Q: The target is an Smr domain-containing protein from Actinomycetes, possibly a single domain of it: MTLTLDLHPLFRSDRDIDRAVREIIFRAAATKADRVEIISGKGSGKLRTRVLATLRQPHLKRLYRSFEADPSNQGRIVVHFG

The starting antibody Fv, with heavy (HC) and light (LC) chains each numbered sequentially, is: VH: EVKLVESGGGLVQPGGSLRLACATSGFTFSYYEMSWVRQPPGKALEWLGFIRSEANGSTTEYSASVKGRFTISRDNSQSSLYLQMNTLRAEDSATYYCARHLYLSFSILDYWGQGTLVTVSA VL: DIVMTQSPSSLAVSAGEKVTMNCKSSQSLYYSDFGGNFLAWYQQKPGQSPKLLIYWADDRYSGVPDRFTGSGSGTDFALTISSVQAEDLAVYYCKQLLLPPTFGGGTKLEIK

The predicted pose of the binder on its target:
């Protein structure tokens, strides 16, 4: 199962972005999802940088196996759980 | 602007059924988890259940008090949420609210409708 | 299910006073893997639907005045209003955010 978090339509404060990313990772681990896709969209890369910083938090790193950052047209990060 | 509007409340006899609707606008409905919450007159709020987003299979979870009697569904093309209530009891008399989850959040409810009153009475 | 107990059930204060109301859960709401507490606060003014005030125990929702502060961790949480205003007349509910989510019984705030 893939869970998707599209930050593009939900652009909010850095704090809310951090919480949304942390929650989707916690939910994915708790429900044994295969992966999470986080879409930051086009822009200056600020959302993507915030997402990467959040994923590196020690609490979250224990919950997933790896991630790959793909600077595609929409800015996509894929997080793998299993 | 985000809007949620409940409808379908009314008077119903015990054992009866009622279908509530929640019409939404101002956001991409299919992306969001949605909850139903009720409040008996003069009493506390009670969470009833939620439905997951389209991307997450629109699966449902229910409180023990309504599981097996109530069914939550959604029509993403109509941006609408529904509550089918069967085998109604006097204890189900309440104002029923629909509420939107903060995007991909565990039951944080950031927008609420005005509510629709359900009265279960002989 | 996690039981949420709020205290006091009601209180009355004068405008400008500081108010603290409490919420206690039957089990810890802090999860180190998440790095936070699974708790929110809602305000319900007379005749209105509830509104979100605080989430993750201490994160103020957009548009909520800074006189509202959430605090606490684990099983013990508080909502503080630093200088109560007339429009703060409401019932305040805490809610735990795990599945199934459950509300406390509410604290009714009246302004003298």
């Amino acid at each position: 199962m893939t869970l998707t978090l599209d930050l593009h339509p939900l652009f909010r404060s850095d704090r809310d972005i951090d919480r949304a990313v942390r929650e989707i990772i916690f939910r994915a681990a708790a429900t044994k999802a295969d992966r999470v896709e986080i879409i930051s969209g086009k822009g200056s890369g600020k959302l993507r940088t915030r997402v990467l910083a959040t994923l590196r938090q020690p609490h979250l790193k224990r919950l997933y196996r790896s991630f790959e950052a793909d600077p595609s047209n929409q800015g996509r990060i894929v997080v793998h759980f299993g | 602007e985000v809007k949620l509007v409940e409808s379908g409340g009314g008077l119903v006899q015990p054992g009866g059924s009622l279908r509530l609707a929640c019409a939404t606008s101002g956001f991409t409905f299919s992306y969001y988890e949605m909850s139903w919450v009720r409040q008996p007159p003069g009493k506390a709020l009670e969470w009833l259940g939620f439905i997951r987003s389209e991307a997450n299979g629109s699966t449902t979870e229910y409180s023990a008090s309504v599981k097996g009697r109530f069914t939550i569904s959604r029509d993403n093309s109509q941006s609408s949420l529904y509550l089918q209530m069967n085998t109604l009891r006097a204890e189900d008399s309440a104002t029923y609210y629909c509420a939107r989850h903060l995007y991909l959040s565990f039951s944080i409810l950031d927008y609420w409708g005005q509510g629709t009153l359900v009265t279960v009475s002989a | 299910d996690i039981v949420m107990t709020q205290s006091p059930s009601s209180l009355a204060v004068s405008a400008g006073e500081k108010v603290t109301m409490n919420c206690k859960s039957s089990q810890s709401l802090y999860y180190s893997d998440f790095g936070g507490n699974f708790l929110a606060w809602y305000q319900q003014k007379p005749g209105q639907s509830p509104k979100l005030l605080i989430y993750w125990a201490d994160d103020r929702y957009s548009g909520v005045p800074d006189r509202f502060t959430g605090s606490g961790s684990g099983t013990d949480f508080a909502l503080t209003i630093s200088s109560v205003q007339a429009e703060d007349l409401a019932v305040y509910y805490c809610k735990q955010l795990l599945l199934p989510p459950t509300f406390g019984g509410g604290t009714k705030l009246e302004i003298k």

A: All structures and binding changes here are computed predictions, not observations.

Q: Does combining HC arginine 52 to leucine, HC leucine 104 to glycine and LC arginine 60 to tyrosine favour or disfavour binding?

A: It greatly favours predicted binding, and this design becomes the parent. In CDR-H3, HC Leu104 packs against target Leu5, whereas glycine only grazes Leu5, Arg19, Ala20 and Glu23. HC position 52 makes no steady contact either way, and LC Tyr60 brushes target Arg15. HC Glu61 gains a salt bridge to target Arg27. No substitution can be credited alone.

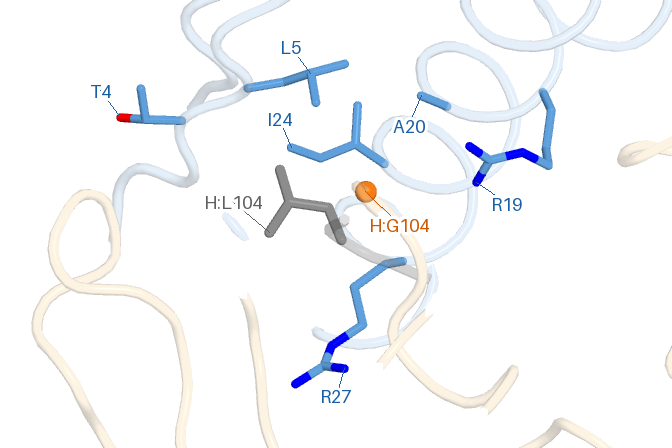
HC leucine 104 to glycine near target Leu5, Arg19 and Ala20, with old side chains gray, new ones orange and the target blue. Each close-up shows one of several predicted models, with close polar atoms joined by dashes; the description keeps to bonds found in a majority of the models.

Q: After HC asparagine 56 to isoleucine, phenylalanine 106 to tryptophan and isoleucine 108 to arginine, how well does it bind?

A: Probably far less well than the parent, with no reliable complex predicted. In the parent, HC Asn56 hydrogen-bonds to the backbone of target Thr4, HC Phe106 lies against target Ile24 and Arg27, and HC Ile108 skims target Glu23. A lost hydrogen bond, extra bulk or new charge could each be responsible.

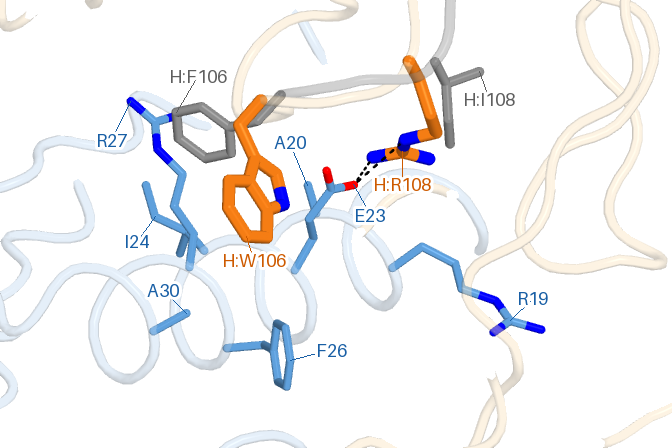
HC phenylalanine 106 to tryptophan and isoleucine 108 to arginine, near target Glu23, Ile24 and Arg27.

Q: Is binding stronger or weaker with HC glycine 104 to serine?

A: Much weaker, by prediction, and the binder cannot be placed with confidence. Glycine sits close to target Leu5 and the helix carrying Ala20, so the loop may need a backbone shape that glycine adopts most easily.

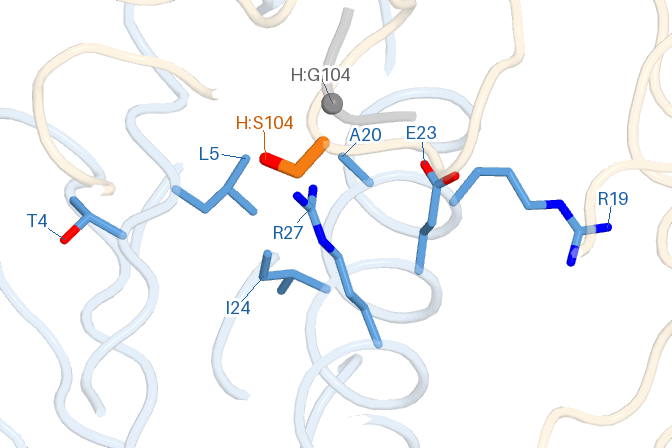
HC glycine 104 to serine, near target Leu5, Ala20 and Glu23.

Q: Does LC leucine 98 to phenylalanine favour or disfavour binding?

A: It disfavours predicted binding. This CDR-L3 residue goes from brushing target Phe26 to packing against it, but HC Glu61 loses its salt bridge. More aromatic contact need not mean a better fit.

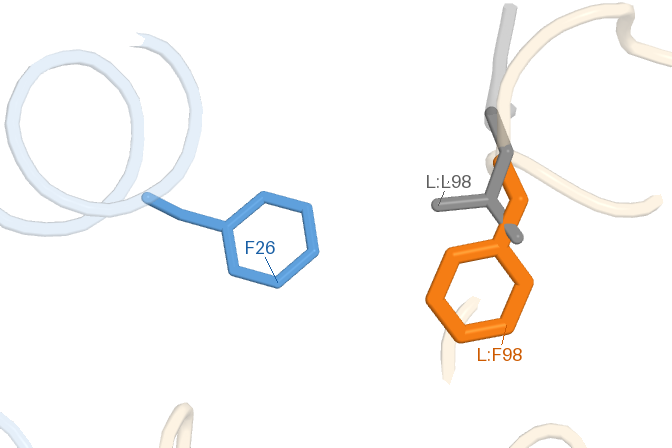
LC leucine 98 to phenylalanine, beside target Phe26.

Q: How does it bind after HC alanine 55 to asparagine?

A: Probably about as well as the parent, which stays. Both residues rest against target Thr4 from CDR-H2, and the amide adds no hydrogen bond there.

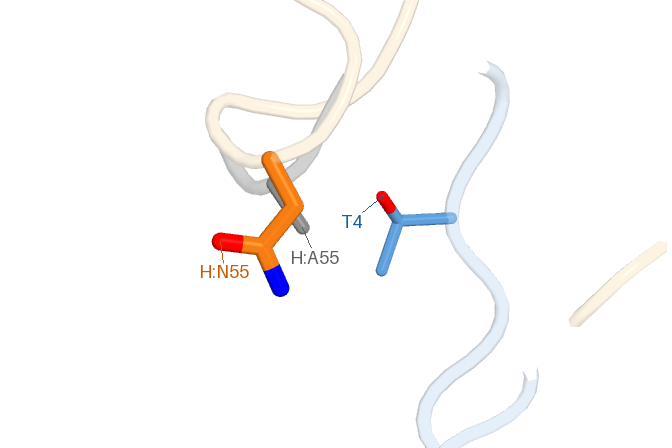
HC alanine 55 to asparagine, beside target Thr4.

Q: Stronger or weaker with LC serine 32 to glutamate?

A: Neither; predicted binding is about equal, and the parent stays. Both residues only skim target His59 and Arg62, and the new acid forms no salt bridge with that arginine.

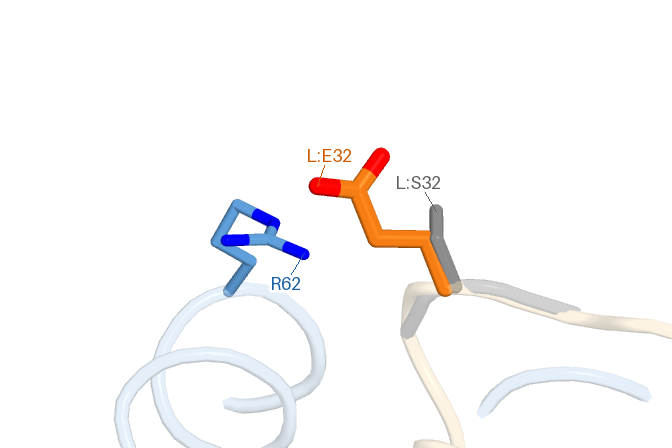
LC serine 32 to glutamate, near target Arg62.

Q: Do HC asparagine 56 to threonine, LC tyrosine 31 to aspartate and LC aspartate 59 to glutamate together favour binding?

A: They heavily disfavour it in the prediction, which yields no dependable complex. They alter the hydrogen-bond partner of target Thr4, a ring against target Phe26 and an acid paired with target Arg15. Aspartate seems a poor neighbour for phenylalanine, but the effects cannot be separated.

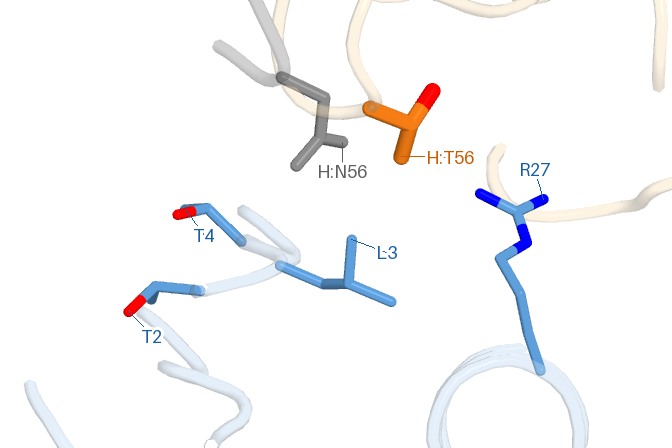
HC asparagine 56 to threonine, near target Leu3 and Thr4.

Q: How well does it bind after HC glycine 104 to lysine?

A: Probably less well. Lysine packs against target Leu5, but HC Ser105 loses its hydrogen bond to target Glu23 and HC Phe106 leaves target Ile24, despite new hydrogen bonds elsewhere. Since the smaller serine fares worse still, backbone preference seems a better explanation than bulk alone.

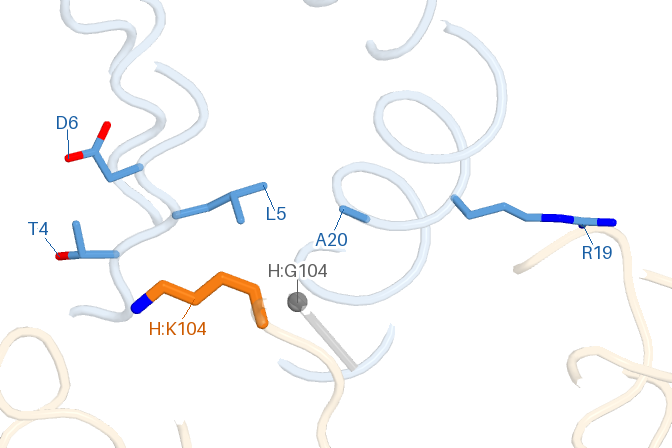
HC glycine 104 to lysine, near target Leu5, Arg19 and Ala20.

Q: Stronger or weaker with LC tyrosine 31 to histidine?

A: Stronger, as modelled, and this is the new parent. The smaller CDR-L1 ring still lies against target Phe26. LC Asp59 gains packing with target Arg15, while LC Tyr55 loses its hydrogen bond to it and HC Glu61 loses its salt bridge. These contacts do not clearly explain the gain.

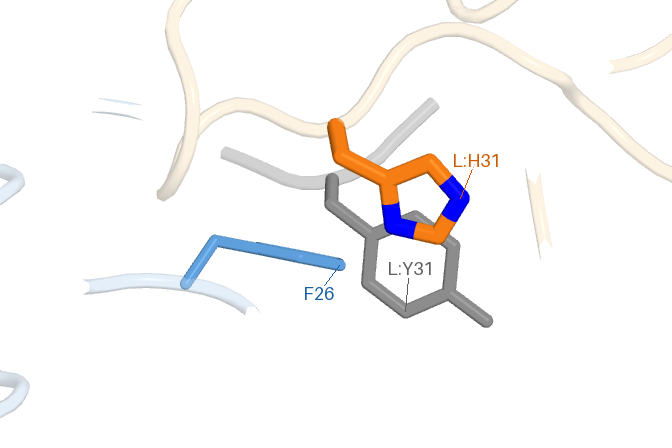
LC tyrosine 31 to histidine, beside target Phe26.

Q: Does LC phenylalanine 34 to asparagine favour or disfavour binding?

A: It sharply disfavours predicted binding. The CDR-L1 ring spreads across target Arg19, Arg22, Glu23 and Phe26, on one helix. Asparagine keeps the backbone hydrogen bond to Arg22 and adds another, which apparently cannot replace that packing.

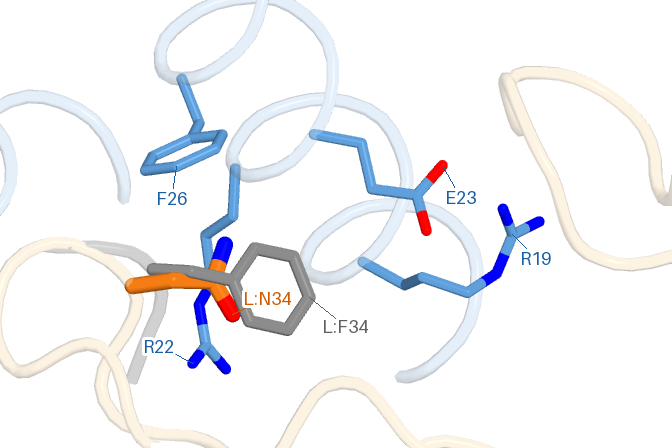
LC phenylalanine 34 to asparagine, near target Arg19, Arg22, Glu23 and Phe26.

Q: After HC glycine 104 to glutamate, serine 105 to leucine and serine 107 to histidine, how does it bind?

A: Probably far less well, with no trustworthy placement. The parent's serines hydrogen-bond to target Glu23 and Arg27, respectively. Replacing both may hurt, as may putting an acid near Glu23, though the other glycine replacements suggest that losing it could suffice.

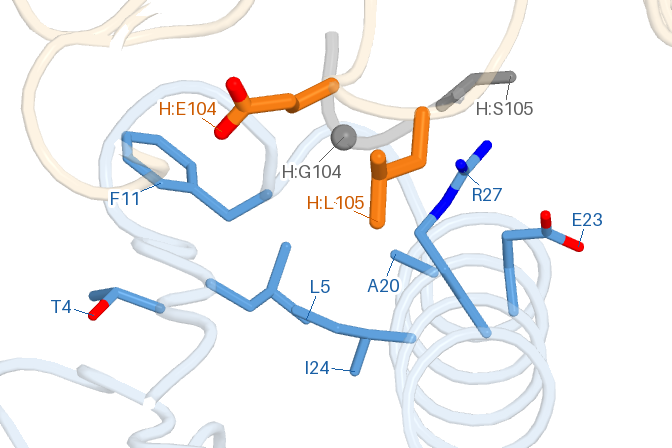
HC serine 105 to leucine and glycine 104 to glutamate, near target Leu5, Glu23 and Arg27.

Q: Stronger or weaker with LC phenylalanine 34 to tyrosine, glycine 35 to valine and aspartate 59 to asparagine?

A: Weaker, by prediction. Tyrosine keeps most of the ring's packing, and valine presses on target His59, which glycine only grazes. Neutral LC Asn59 loses the salt bridges to target Arg15 and Arg19, a plausible but unisolated cause.

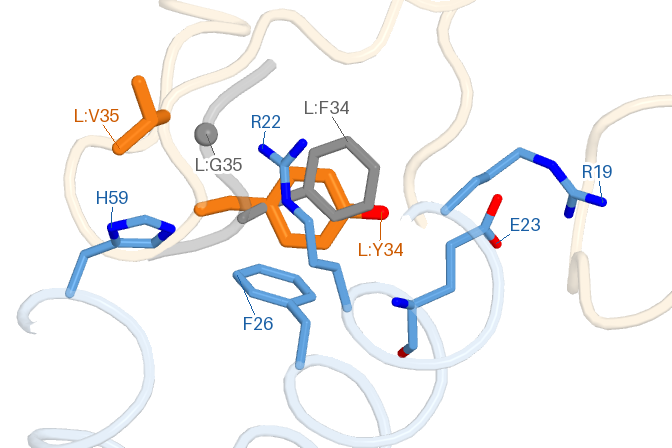
LC phenylalanine 34 to tyrosine and glycine 35 to valine, near target Arg22, Phe26 and His59.

Q: Does LC phenylalanine 34 to isoleucine favour or disfavour binding?

A: It strongly disfavours modelled binding. Isoleucine keeps the backbone hydrogen bond to target Arg22 but packs only against target Phe26. Hydrophobicity alone seems insufficient without a broad, flat ring.

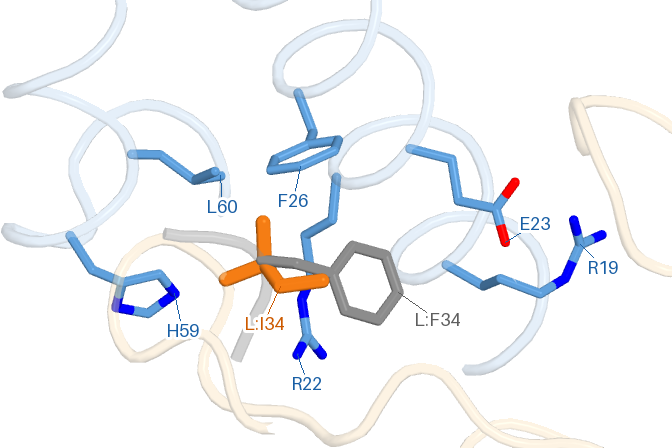
LC phenylalanine 34 to isoleucine, near target Arg22, Glu23 and Phe26.

Q: How does it bind after HC glutamate 33 to asparagine?

A: Probably better, and this becomes the parent. The CDR-H1 glutamate pairs with target Arg27 in the starting design but has no steady contact by now, nor does asparagine. HC Ser105 also loses its hydrogen bond, so contacts leave the gain unexplained. Removing an unpaired charge may help.

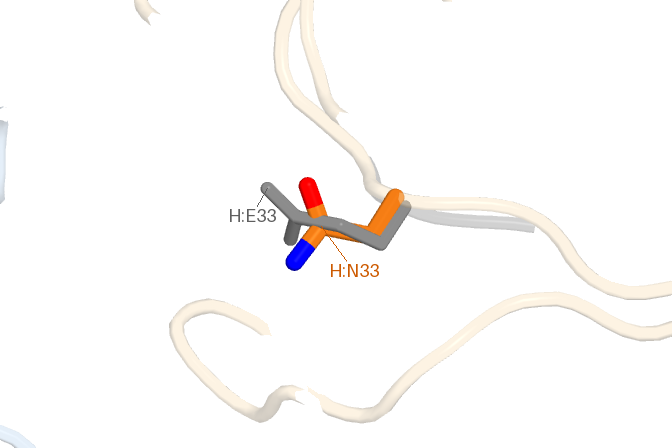
HC glutamate 33 to asparagine, with no target residue close enough to draw.

Q: Stronger or weaker with LC aspartate 33 to glycine?

A: Neither; the prediction is about equal, so the parent stays. Packing against target Phe26 and Leu63 fades to light contact, while HC Ser105 regains its hydrogen bond. An acid seems dispensable on this hydrophobic patch.

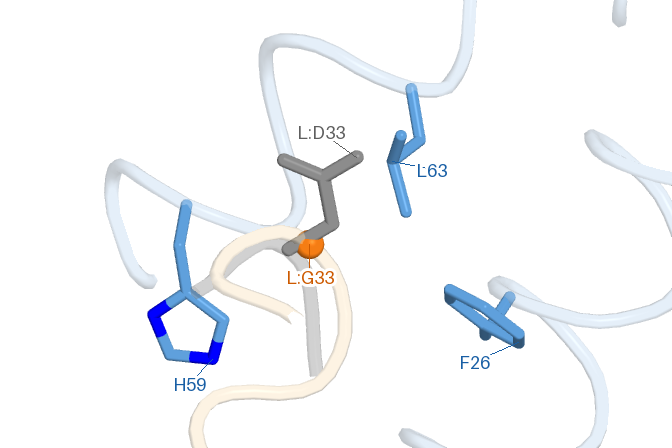
LC aspartate 33 to glycine, near target Phe26, His59 and Leu63.

Q: Does HC asparagine 56 to aspartate favour or disfavour binding?

A: It disfavours predicted binding. The hydrogen bond to target Thr4's backbone survives, but packing shifts from Thr4 to Leu3. HC Tyr32 leaves target Leu10, and LC Ser62 loses its hydrogen bond to target Arg12. A neutral amide may suit this strand better than a charge.

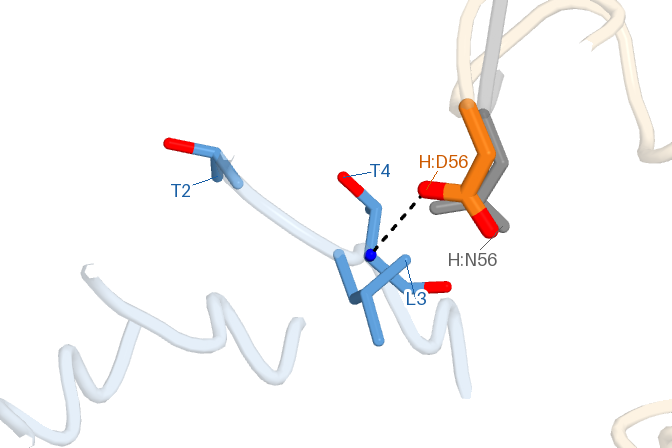
HC asparagine 56 to aspartate, near target Thr2, Leu3 and Thr4.

Q: Which design is best overall?

A: The one carrying HC Asn33, Leu52 and Gly104 with LC His31 and Tyr60, predicted to bind far better than the start: VH: EVKLVESGGGLVQPGGSLRLACATSGFTFSYYNMSWVRQPPGKALEWLGFILSEANGSTTEYSASVKGRFTISRDNSQSSLYLQMNTLRAEDSATYYCARHLYGSFSILDYWGQGTLVTVSA VL: DIVMTQSPSSLAVSAGEKVTMNCKSSQSLYHSDFGGNFLAWYQQKPGQSPKLLIYWADDYYSGVPDRFTGSGSGTDFALTISSVQAEDLAVYYCKQLLLPPTFGGGTKLEIK

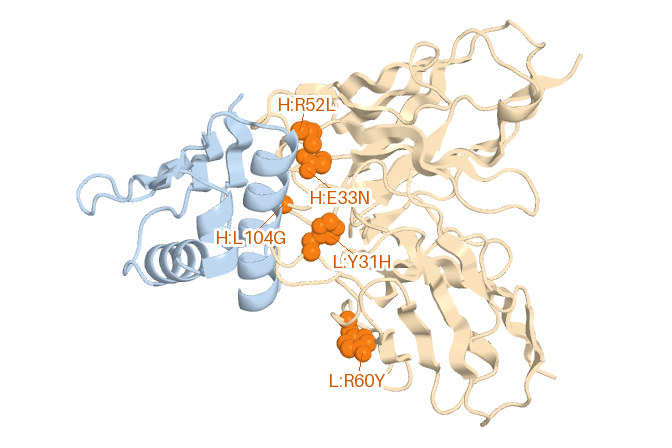
The final complex, target pale blue and binder pale orange, with side chains differing from the start as orange spheres.

Q: What does this target want from a binder?

A: The predictions favour rings along its helix: LC Phe34 across target Arg22, Glu23 and Phe26, LC His31 against Phe26, and HC Phe106 against Ile24 and Arg27. Target Arg15 and Arg19 appear to suit an acid, LC Asp59. Along the target's strand, HC Asn56 and Tyr103 hydrogen-bond to the backbone of Thr4 and Asp6, though Tyr103 is never varied.

The predictions also favour glycine at HC 104 and neutral asparagines at HC 33 and 56, while HC 55, LC 32 and LC 33 tolerate the substitutions tried. They argue against losing the ring at LC 34, placing phenylalanine at LC 98 or giving HC 104 a side chain.